Tuning an antibody against a cupin barrel

The target is a cupin 2 conserved barrel domain protein from the Terrabacteria group. The binding site spans several of its strands and the neighboring loops, mixing nonpolar patches with charged side chains. The binder is an antibody Fv, with its heavy and light chains each numbered sequentially. All structures and outcomes here are unverified predictions from a structural model, not measurements.

Target sequence: MAAQEILGHFELAGEIDRLTPGPGASGRRAETLVKTDRLRVVLVTMLSGAALDEHTAPGPITIHALRGRFLVTVGDAEHALPAGDLIAIDTRVPHAVRALDDGAFLLTIGWGPGVTEEPAAVQS

Starting antibody: VH: EVQLVESGGGLVQPGGSLRLSCAASGFTYSILADHWVRQAPGKGLEWVAYIDPYIVEESYADSVKGRFTISADTSKNTAYLQMNSLRAEDTAVYYCARDVYDSEDPDLVTYWGQGTLVTVSS VL: DIQMTQSPSSLSASVGDRVTITCRASQSISDLLAWYQQKPGKAPKLLIYSASRLQSGVPSRFSGSRSGTDFTLTISSLQPEDFATYYCQQEYRSPYTFGQGTKVEIK

Predicted starting complex, target first:
């Protein structure tokens, strides 16, 4: 019998304060807060000017700005993401993130069995 | 054929350094993480470090923090473990492991290399 | 850090016996537990992931279960090739710790 279970409970303001950017040139840190076979939640902190270079994810994601402002590049377009805003990006869509201020965002990744890698199969 | 091959092990004096490599070939899957796991002679498995190449999250066991650095070169399909300030207790067979996800097959899969021996001795 | 406590440390059993190995987590890890088999001189082989999901190619005599923070690997009918050391590993939170191992010997 599966128990009803809280996967984690986080006071995010305190988690951001604790998760300082690394001493290296990147100026960012990331820590996985929740991981299951279908869901991953990652806290990312960045100093102004730090970036996650263009990548794709194995499933759909959200990027939810918690502090500071970010610039999210999706394809050819740039999207401002101030604190409080959330952007959702489909499976395998290329994206990059740059911090405009010292800040933090929450990255949520859906993945695992049943996640399709073919967005919108319009022609099939 | 999927393969992980470790290299770079050997004999080193305490305080020395080594860099281990994990060369991957034959993978057509999405890569979730690369890990290093070690096993001291006659002992159990000990997780050492991991890297997620997507978000560049690095994580280390307390026993190696500040001394070991994991990295990856995706253009060479190779992960690395830079080991500095080596101690006798770091003597072990070091395995690399790779977590992958095939979007066409929903199973998670972990592949392992054969291991490379690191001996730290005066 | 999440401590994984395996029991027993070793056991002896005959071919055909039902073998049960347990692993206890020091805190909740959801279902994020893997079981590995390791034979002397070889790399670990994944048997079970997510507590109860059988890896492709692993014989159906292997099964895994969870009750709270207690996890069980069961071999329903021990075969000669099952002589090995078995490890659990939590995959919930870094550091992704292993249990200390259980050596299974065939009488």
């Amino acid at each position: 019998m599966a128990a009803q279970e809280i996967l984690g409970h986080f006071e995010l303001a305190g988690e951001i304060d604790r998760l300082t950017p690394g001493p290296g040139a990147s100026g960012r840190r990331a820590e996985t807060l929740v991981k299951t076979d279908r869901l991953r939640v990652v806290l990312v902190t960045m100093l102004s000017g730090a970036a996650l270079d263009e990548h794709t994810a194995p499933g759909p994601i959200t990027i939810h700005a918690l502090r500071g402002r970010f610039l999210v590049t999706v394809g050819d377009a740039e999207h401002a993401l101030p604190a409080g805003d959330l952007i959702a990006i489909d499976t395998r869509v290329p994206h990059a993130v740059r911090a405009l201020d010292d800040g933090a965002f929450l990255l949520t990744i859906g993945w695992g069995p049943g996640v399709t890698e073919e967005p919108a199969a319009v022609q099939s | 054929e999927v393969q992980l091959v470790e290299s770079g092990g050997g004999l080193v004096q305490p305080g020395g350094s080594l860099r281990l490599s994990c060369a991957a070939s034959g993978f057509t899957y999405s890569i979730l993480a690369d890990h290093w796991v070690r096993q001291a002679p006659g002992k159990g498995l000990e997780w050492v470090a991991y890297i997620d190449p997507y978000i560049v999250e690095e994580s280390y066991a307390d026993s190696v923090k500040g001394r070991f650095t994991i990295s990856a070169d995706t253009s060479k399909n190779t992960a690395y473990l830079q080991m500095n300030s080596l101690r006798a207790e770091d003597t072990a067979v070091y395995y690399c492991a790779r977590d992958v996800y095939d979007s066409e097959d929903p199973d998670l899969v972990t592949y392992w290399g054969q291991g490379t021996l690191v001996t730290v001795s005066s | 850090d999440i401590q994984m406590t395996q029991s027993p440390s070793s056991l002896s059993a005959s071919v055909g016996d039902r073998v049960t190995i347990t692993c206890r987590a020091s805190q909740s890890i959801s279902d994020l537990l893997a079981w590995y088999q390791q034979k002397p001189g070889k790399a670990p082989k994944l048997l079970i992931y997510s507590a109860s999901r059988l890896q492709s190619g692993v014989p159906s005599r292997f099964s895994g279960s969870r009750s709270g923070t207690d996890f069980t690997l069961t071999i329903s009918s021990l075969q000669p090739e099952d002589f090995a050391t078995y490890y659990c590993q939590q995959e919930y939170r870094s550091p992704y710790t292993f249990g200390q191992g259980t050596k299974v010997e065939i009488k």

At the start, heavy CDR-H2 makes many of the contacts. Heavy Tyr54 lies among target His55, Ala57, His95, Leu107 and Ile109, while heavy Asp52 and Glu57 form salt bridges with target Arg40. On the light chain, Leu32 rests against target Lys35 and Thr36. Each mutant is built from the best design so far and compared with it.

With heavy V56R+E57W+L108V, predicted binding weakens sharply. The model cannot place this mutant reliably, so only the old contacts offer clues. Heavy Val56 lay against target Arg28, where another arginine might be repelled, and heavy Glu57 bonded to target Thr32 and Arg40 through a carboxylate that tryptophan lacks. Heavy Leu108 had no lasting contact. No single edit can be blamed, and all are dropped.

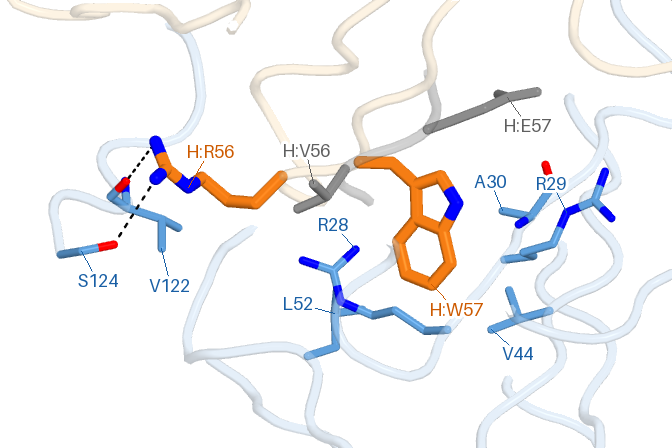
Heavy E57W and V56R near target Arg28, Arg29 and Ala30, with old side chains gray, new ones orange and target residues blue. The close-ups each come from a single predicted structure, whose polar contacts are dashed; the description keeps to bonds found in a majority of the models.

The heavy L108K + light L32F mutant is judged a far worse binder by the model, and it too has no dependable pose. The edits put a charge at an uncommitted CDR-H3 position and a rigid ring where light Leu32 met target Lys35 and Thr36. Either could be responsible, and neither is kept.

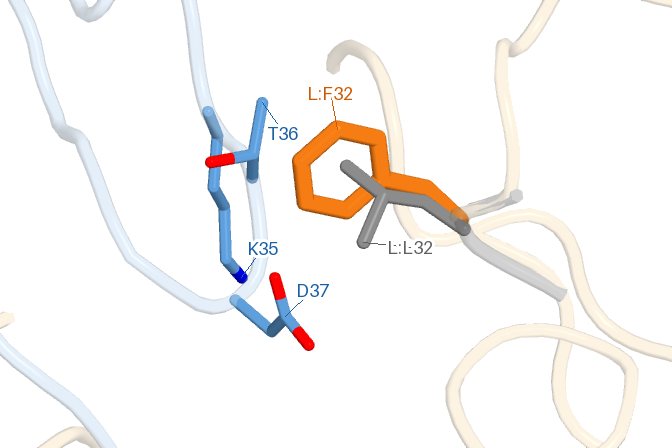
Light L32F, laid onto the earlier pose, beside target Lys35, Thr36 and Asp37.

The target is expected to associate with heavy P53N about as readily as with the best design so far. Proline and asparagine at this CDR-H2 position both just graze target His55. The antibody shifts, and heavy Tyr101 gains hydrogen bonds to target Thr56 and contact with Ala57, without a net benefit. The proline stays.

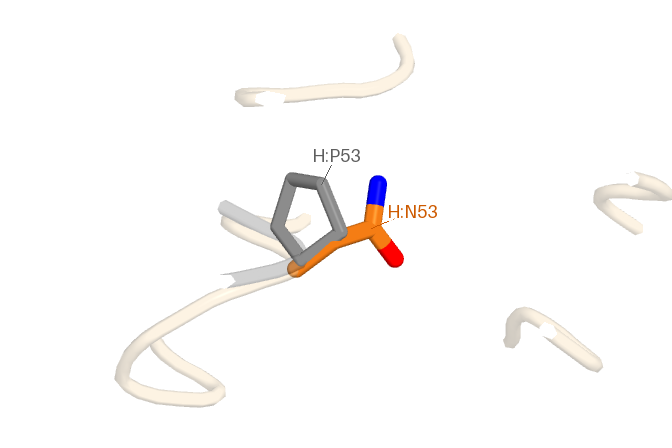
Heavy P53N, with no target residue close enough to be drawn.

Light S50K, in CDR-L2, is predicted to engage the target less strongly than the best design so far. The serine only brushed target Asp37, whereas the lysine forms a salt bridge with it, and heavy Tyr54 gains a backbone hydrogen bond to target His55. These contacts do not explain the loss, though the cost of stripping water from two charges may cancel a bridge's benefit. The edit is dropped.

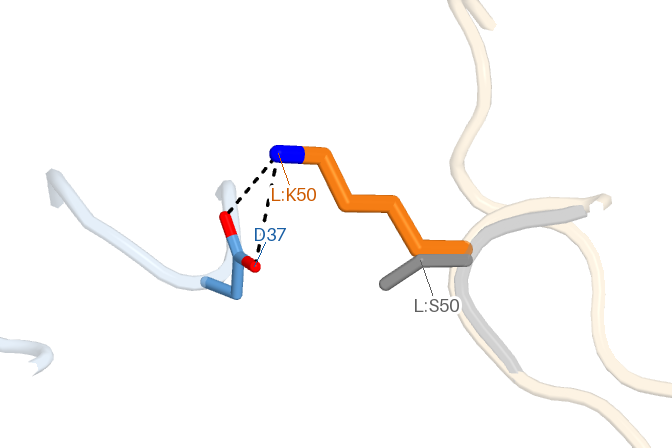
Light S50K beside target Asp37.

For heavy I31G+I55T, computed affinity is essentially unaltered. Position 31, in CDR-H1, makes no stable contact with either side chain. Heavy Ile55 touched target Ala30 and Val42, and the smaller threonine keeps only Val42, which suggests that the Ala30 contact is dispensable. The pair is not adopted.

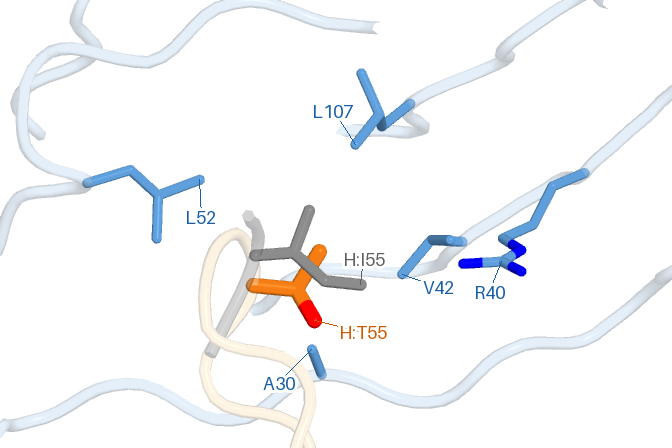
Heavy I55T among target Ala30, Arg40, Val42, Leu52 and Leu107.

With heavy I55T+S103K, predicted binding improves. Heavy Thr55 again touches Val42 alone. In CDR-H3, Ser103 lay against target Glu117, while Lys103 hydrogen-bonds through its backbone to target Arg92. Since I55T was part of a neutral pair, S103K is the likelier contributor, but it is not tested alone, and its new bond does not use the lysine's charge. Both edits enter the best design so far.

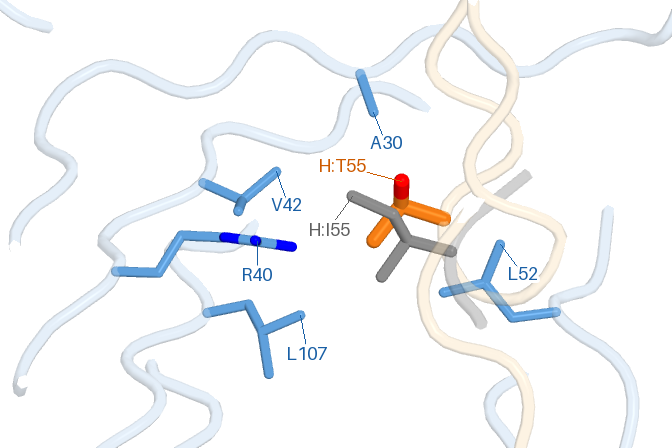
Heavy I55T in this mutant, with target Ala30, Arg40, Val42, Leu52 and Leu107.

Heavy D52E is judged a worse binder by the model. Glutamate preserves the salt bridge to target Arg40, and new contacts even appear, from heavy Tyr54 to target Thr56 and from light Arg93 to the backbone of target Leu33. The contacts give no clear reason for the decline; perhaps the longer, more flexible side chain holds the bridge at greater cost. Aspartate stays.

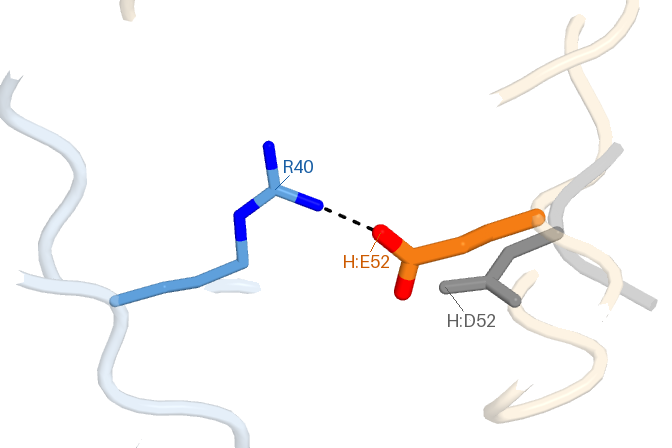
Heavy D52E beside target Arg40.

The target is expected to associate more readily with light Y92F. This CDR-L3 tyrosine began with a hydrogen bond to the backbone of target Leu7, but in the best design so far it only skims Leu7 and Lys35. Phenylalanine settles against Leu7, plausibly because a ring without a hydroxyl suits that nonpolar neighbor. Bonds also form from heavy Pro53 to target His55, heavy Tyr101 to target Arg92, and light Arg66 to target Glu5. The edit is carried forward.

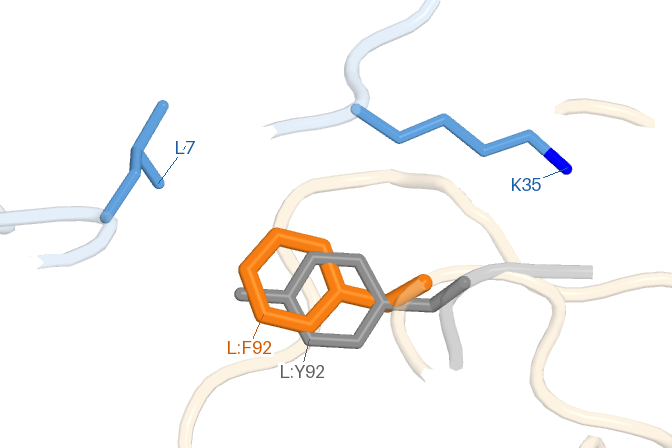
Light Y92F with target Leu7 and Lys35.

Heavy Y29I + light D31N+L32F is predicted to engage the target far less strongly. Heavy position 29 makes no lasting contact before or after. Light Asn31 removes a negative charge near target Asp37, which should help, but light Phe32 loses the contact that leucine now makes with Asp37. The antibody moves, breaking the bridge from heavy Asp52 to target Arg40 and the hydrogen bonds from heavy Tyr101 to target Arg92 and light Ser28 to target Glu5. All three edits are discarded.

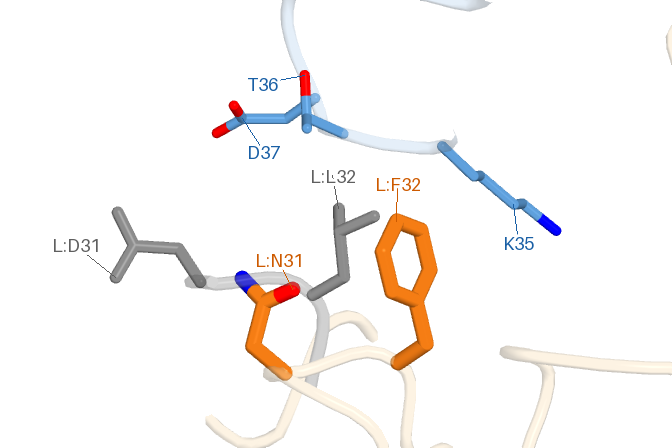
Light L32F and D31N beside target Lys35, Thr36 and Asp37.

For heavy P53T+V56W+P106L, computed affinity improves. Heavy Thr53 gives up the backbone hydrogen bond to target His55. Heavy Trp56 meets target Arg28 as valine did, but offers a broad aromatic face, often a good partner for arginine. As the pose adjusts, heavy position 106 trades target Pro113 for Arg92, and heavy Tyr101 loses its bond to that arginine. Better packing against the two arginines may explain the gain, though the edits cannot be separated. All three join the best design so far.

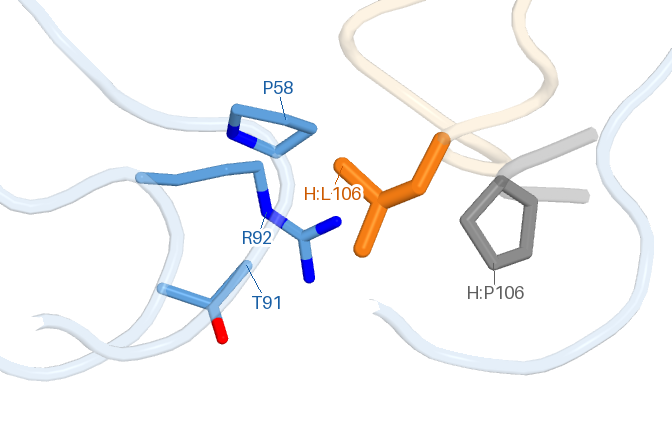
Heavy P106L near target Pro58, Thr91 and Arg92, with the old binder laid onto the new pose.

With heavy Y101E + light L32F, predicted binding weakens. Heavy Tyr101 hydrogen-bonded to target Thr56 and lay against Pro58; glutamate exchanges both for a salt bridge with target Arg92. Light Phe32 keeps target Thr36 and Asp37 but loses Lys35. In the altered pose, heavy Asp52 parts from target Arg40 and heavy Tyr54 from target His95. The new bridge apparently cannot compensate, and the pair is dropped.

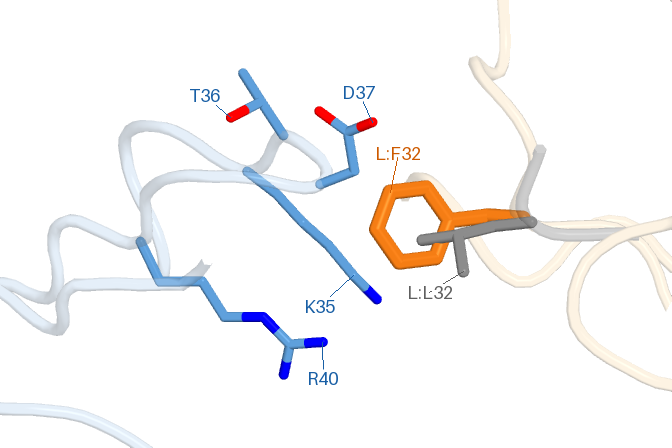
Light L32F with target Lys35, Thr36, Asp37 and Arg40, the old binder laid onto the new pose.

Heavy D34M + light L32F+E91L is judged far worse in predicted binding. Locally, little changes: heavy position 34 still has no stable contact, light Phe32 keeps leucine's neighbors, and light Leu91 retains the backbone hydrogen bond to target Lys35. Yet the antibody shifts. Heavy Thr53 gains a backbone bond to target His55, but heavy Asp52 loses target Arg40, heavy Tyr54 loses Ile109, and light Phe92 loses Leu7. The damage seems to lie away from the edits, which are not kept.

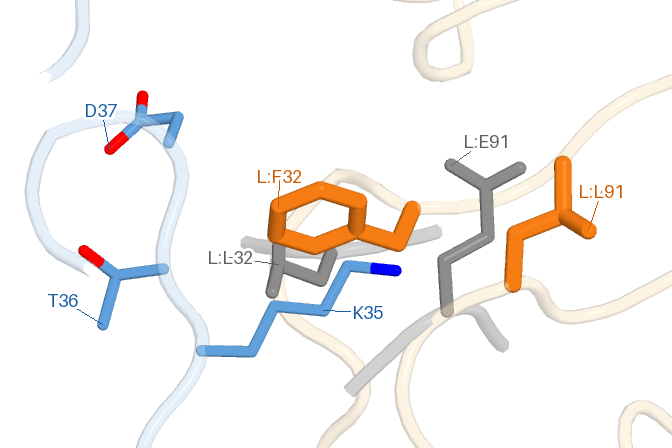
Light L32F and E91L beside target Lys35, Thr36 and Asp37.

The target is expected to associate about equally well with light S30L+R53S. Light Leu30 rests against target Leu7 and Thr36, which serine hardly reached, and light Ser53 removes a positive charge near target Arg38. The pose moves, and heavy Glu104 gains a backbone bond to target Arg92, but light Phe92 leaves Leu7. Gains and losses may simply cancel, and the best design so far stands.

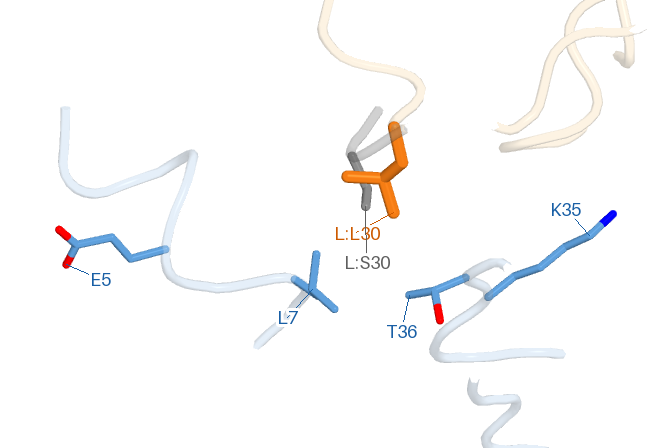
Light S30L near target Glu5, Leu7, Lys35 and Thr36.

Heavy Y54T+D107Y is predicted to engage the target less strongly. Heavy Tyr54 filled the space among target His55, His95, Leu107 and Ile109 and hydrogen-bonded to His95; threonine merely grazes target Leu52 and His55. Heavy Tyr107 reaches target Glu117 and Pro119, where aspartate had only glancing contacts with Gly114 and Thr116. The Arg40 bridge from heavy Asp52 also breaks. The vacated pocket is the likeliest cause, and both edits are dropped.

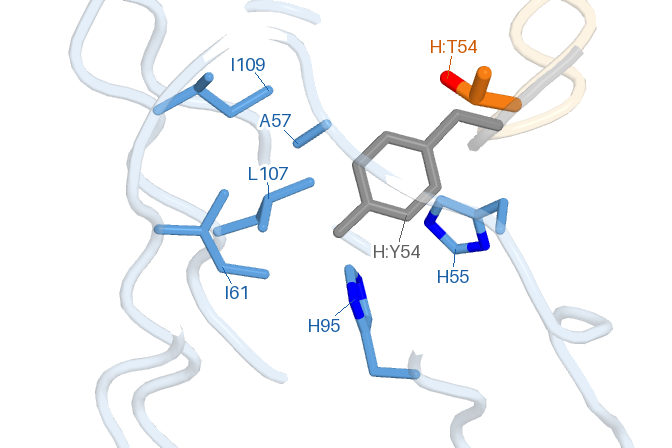
Heavy Y54T among target His55, Ala57, Ile61, His95, Leu107 and Ile109.

For light L32F alone, computed affinity is reduced. The ring touches target Lys35 and Thr36 but loses Asp37, and the pose changes, separating heavy Asp52 from target Arg40, heavy Tyr54 from Ile109, and light Phe92 from Leu7. The bulkier residue seems to lever the antibody out of position. This probably contributed to the earlier losses involving L32F, and leucine stays.

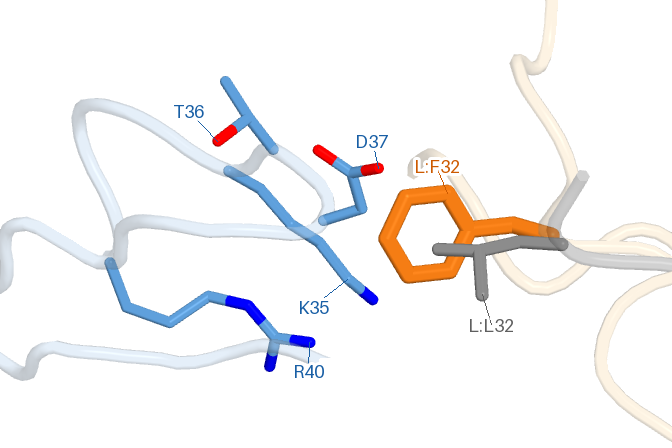
Light L32F alone, with target Lys35, Thr36, Asp37 and Arg40, the old binder laid onto the new pose.

The best design overall carries heavy P53T+I55T+V56W+S103K+P106L and light Y92F. It is predicted to bind far better than the start, with a confidently modelled interface.

Final antibody: VH: EVQLVESGGGLVQPGGSLRLSCAASGFTYSILADHWVRQAPGKGLEWVAYIDTYTWEESYADSVKGRFTISADTSKNTAYLQMNSLRAEDTAVYYCARDVYDKEDLDLVTYWGQGTLVTVSS VL: DIQMTQSPSSLSASVGDRVTITCRASQSISDLLAWYQQKPGKAPKLLIYSASRLQSGVPSRFSGSRSGTDFTLTISSLQPEDFATYYCQQEFRSPYTFGQGTKVEIK

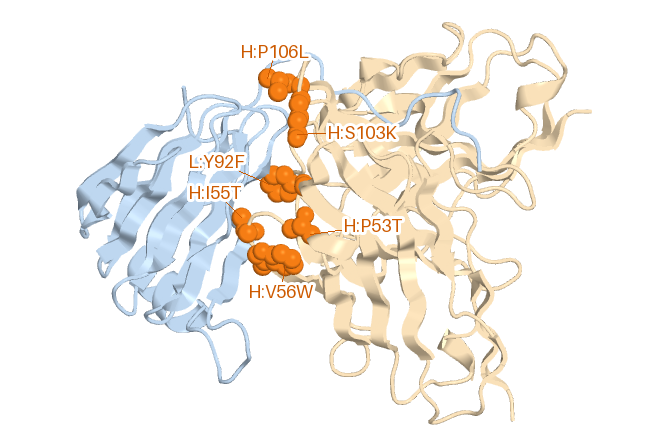
The final complex, with the target pale blue, the binder pale orange and side chains that differ from the start as orange spheres.

For this target, the predictions favor an interface built around CDR-H2: a short aspartate at heavy 52 for target Arg40, tyrosine at heavy 54 for the pocket around target His95, and glutamate at heavy 57 bonding to target Thr32. Threonine suffices at heavy 55, against target Val42. Heavy Trp56 suits target Arg28, while heavy Lys103 and Leu106 meet target Arg92, though these are supported only in combinations. Heavy Tyr101 holds target Thr56 and Pro58, and heavy Leu32 and Leu108 cover target Trp111. On the light chain, the predictions favor leucine at 32, against target Lys35 to Asp37, and phenylalanine at 92, against target Leu7.

They disfavor phenylalanine at light 32, lysine at light 50, a longer acid at heavy 52 and, probably, a small residue at heavy 54. A new salt bridge is no assurance of better predicted binding, and every mutant whose modelled pose breaks the bridge from heavy Asp52 to target Arg40 fares worse.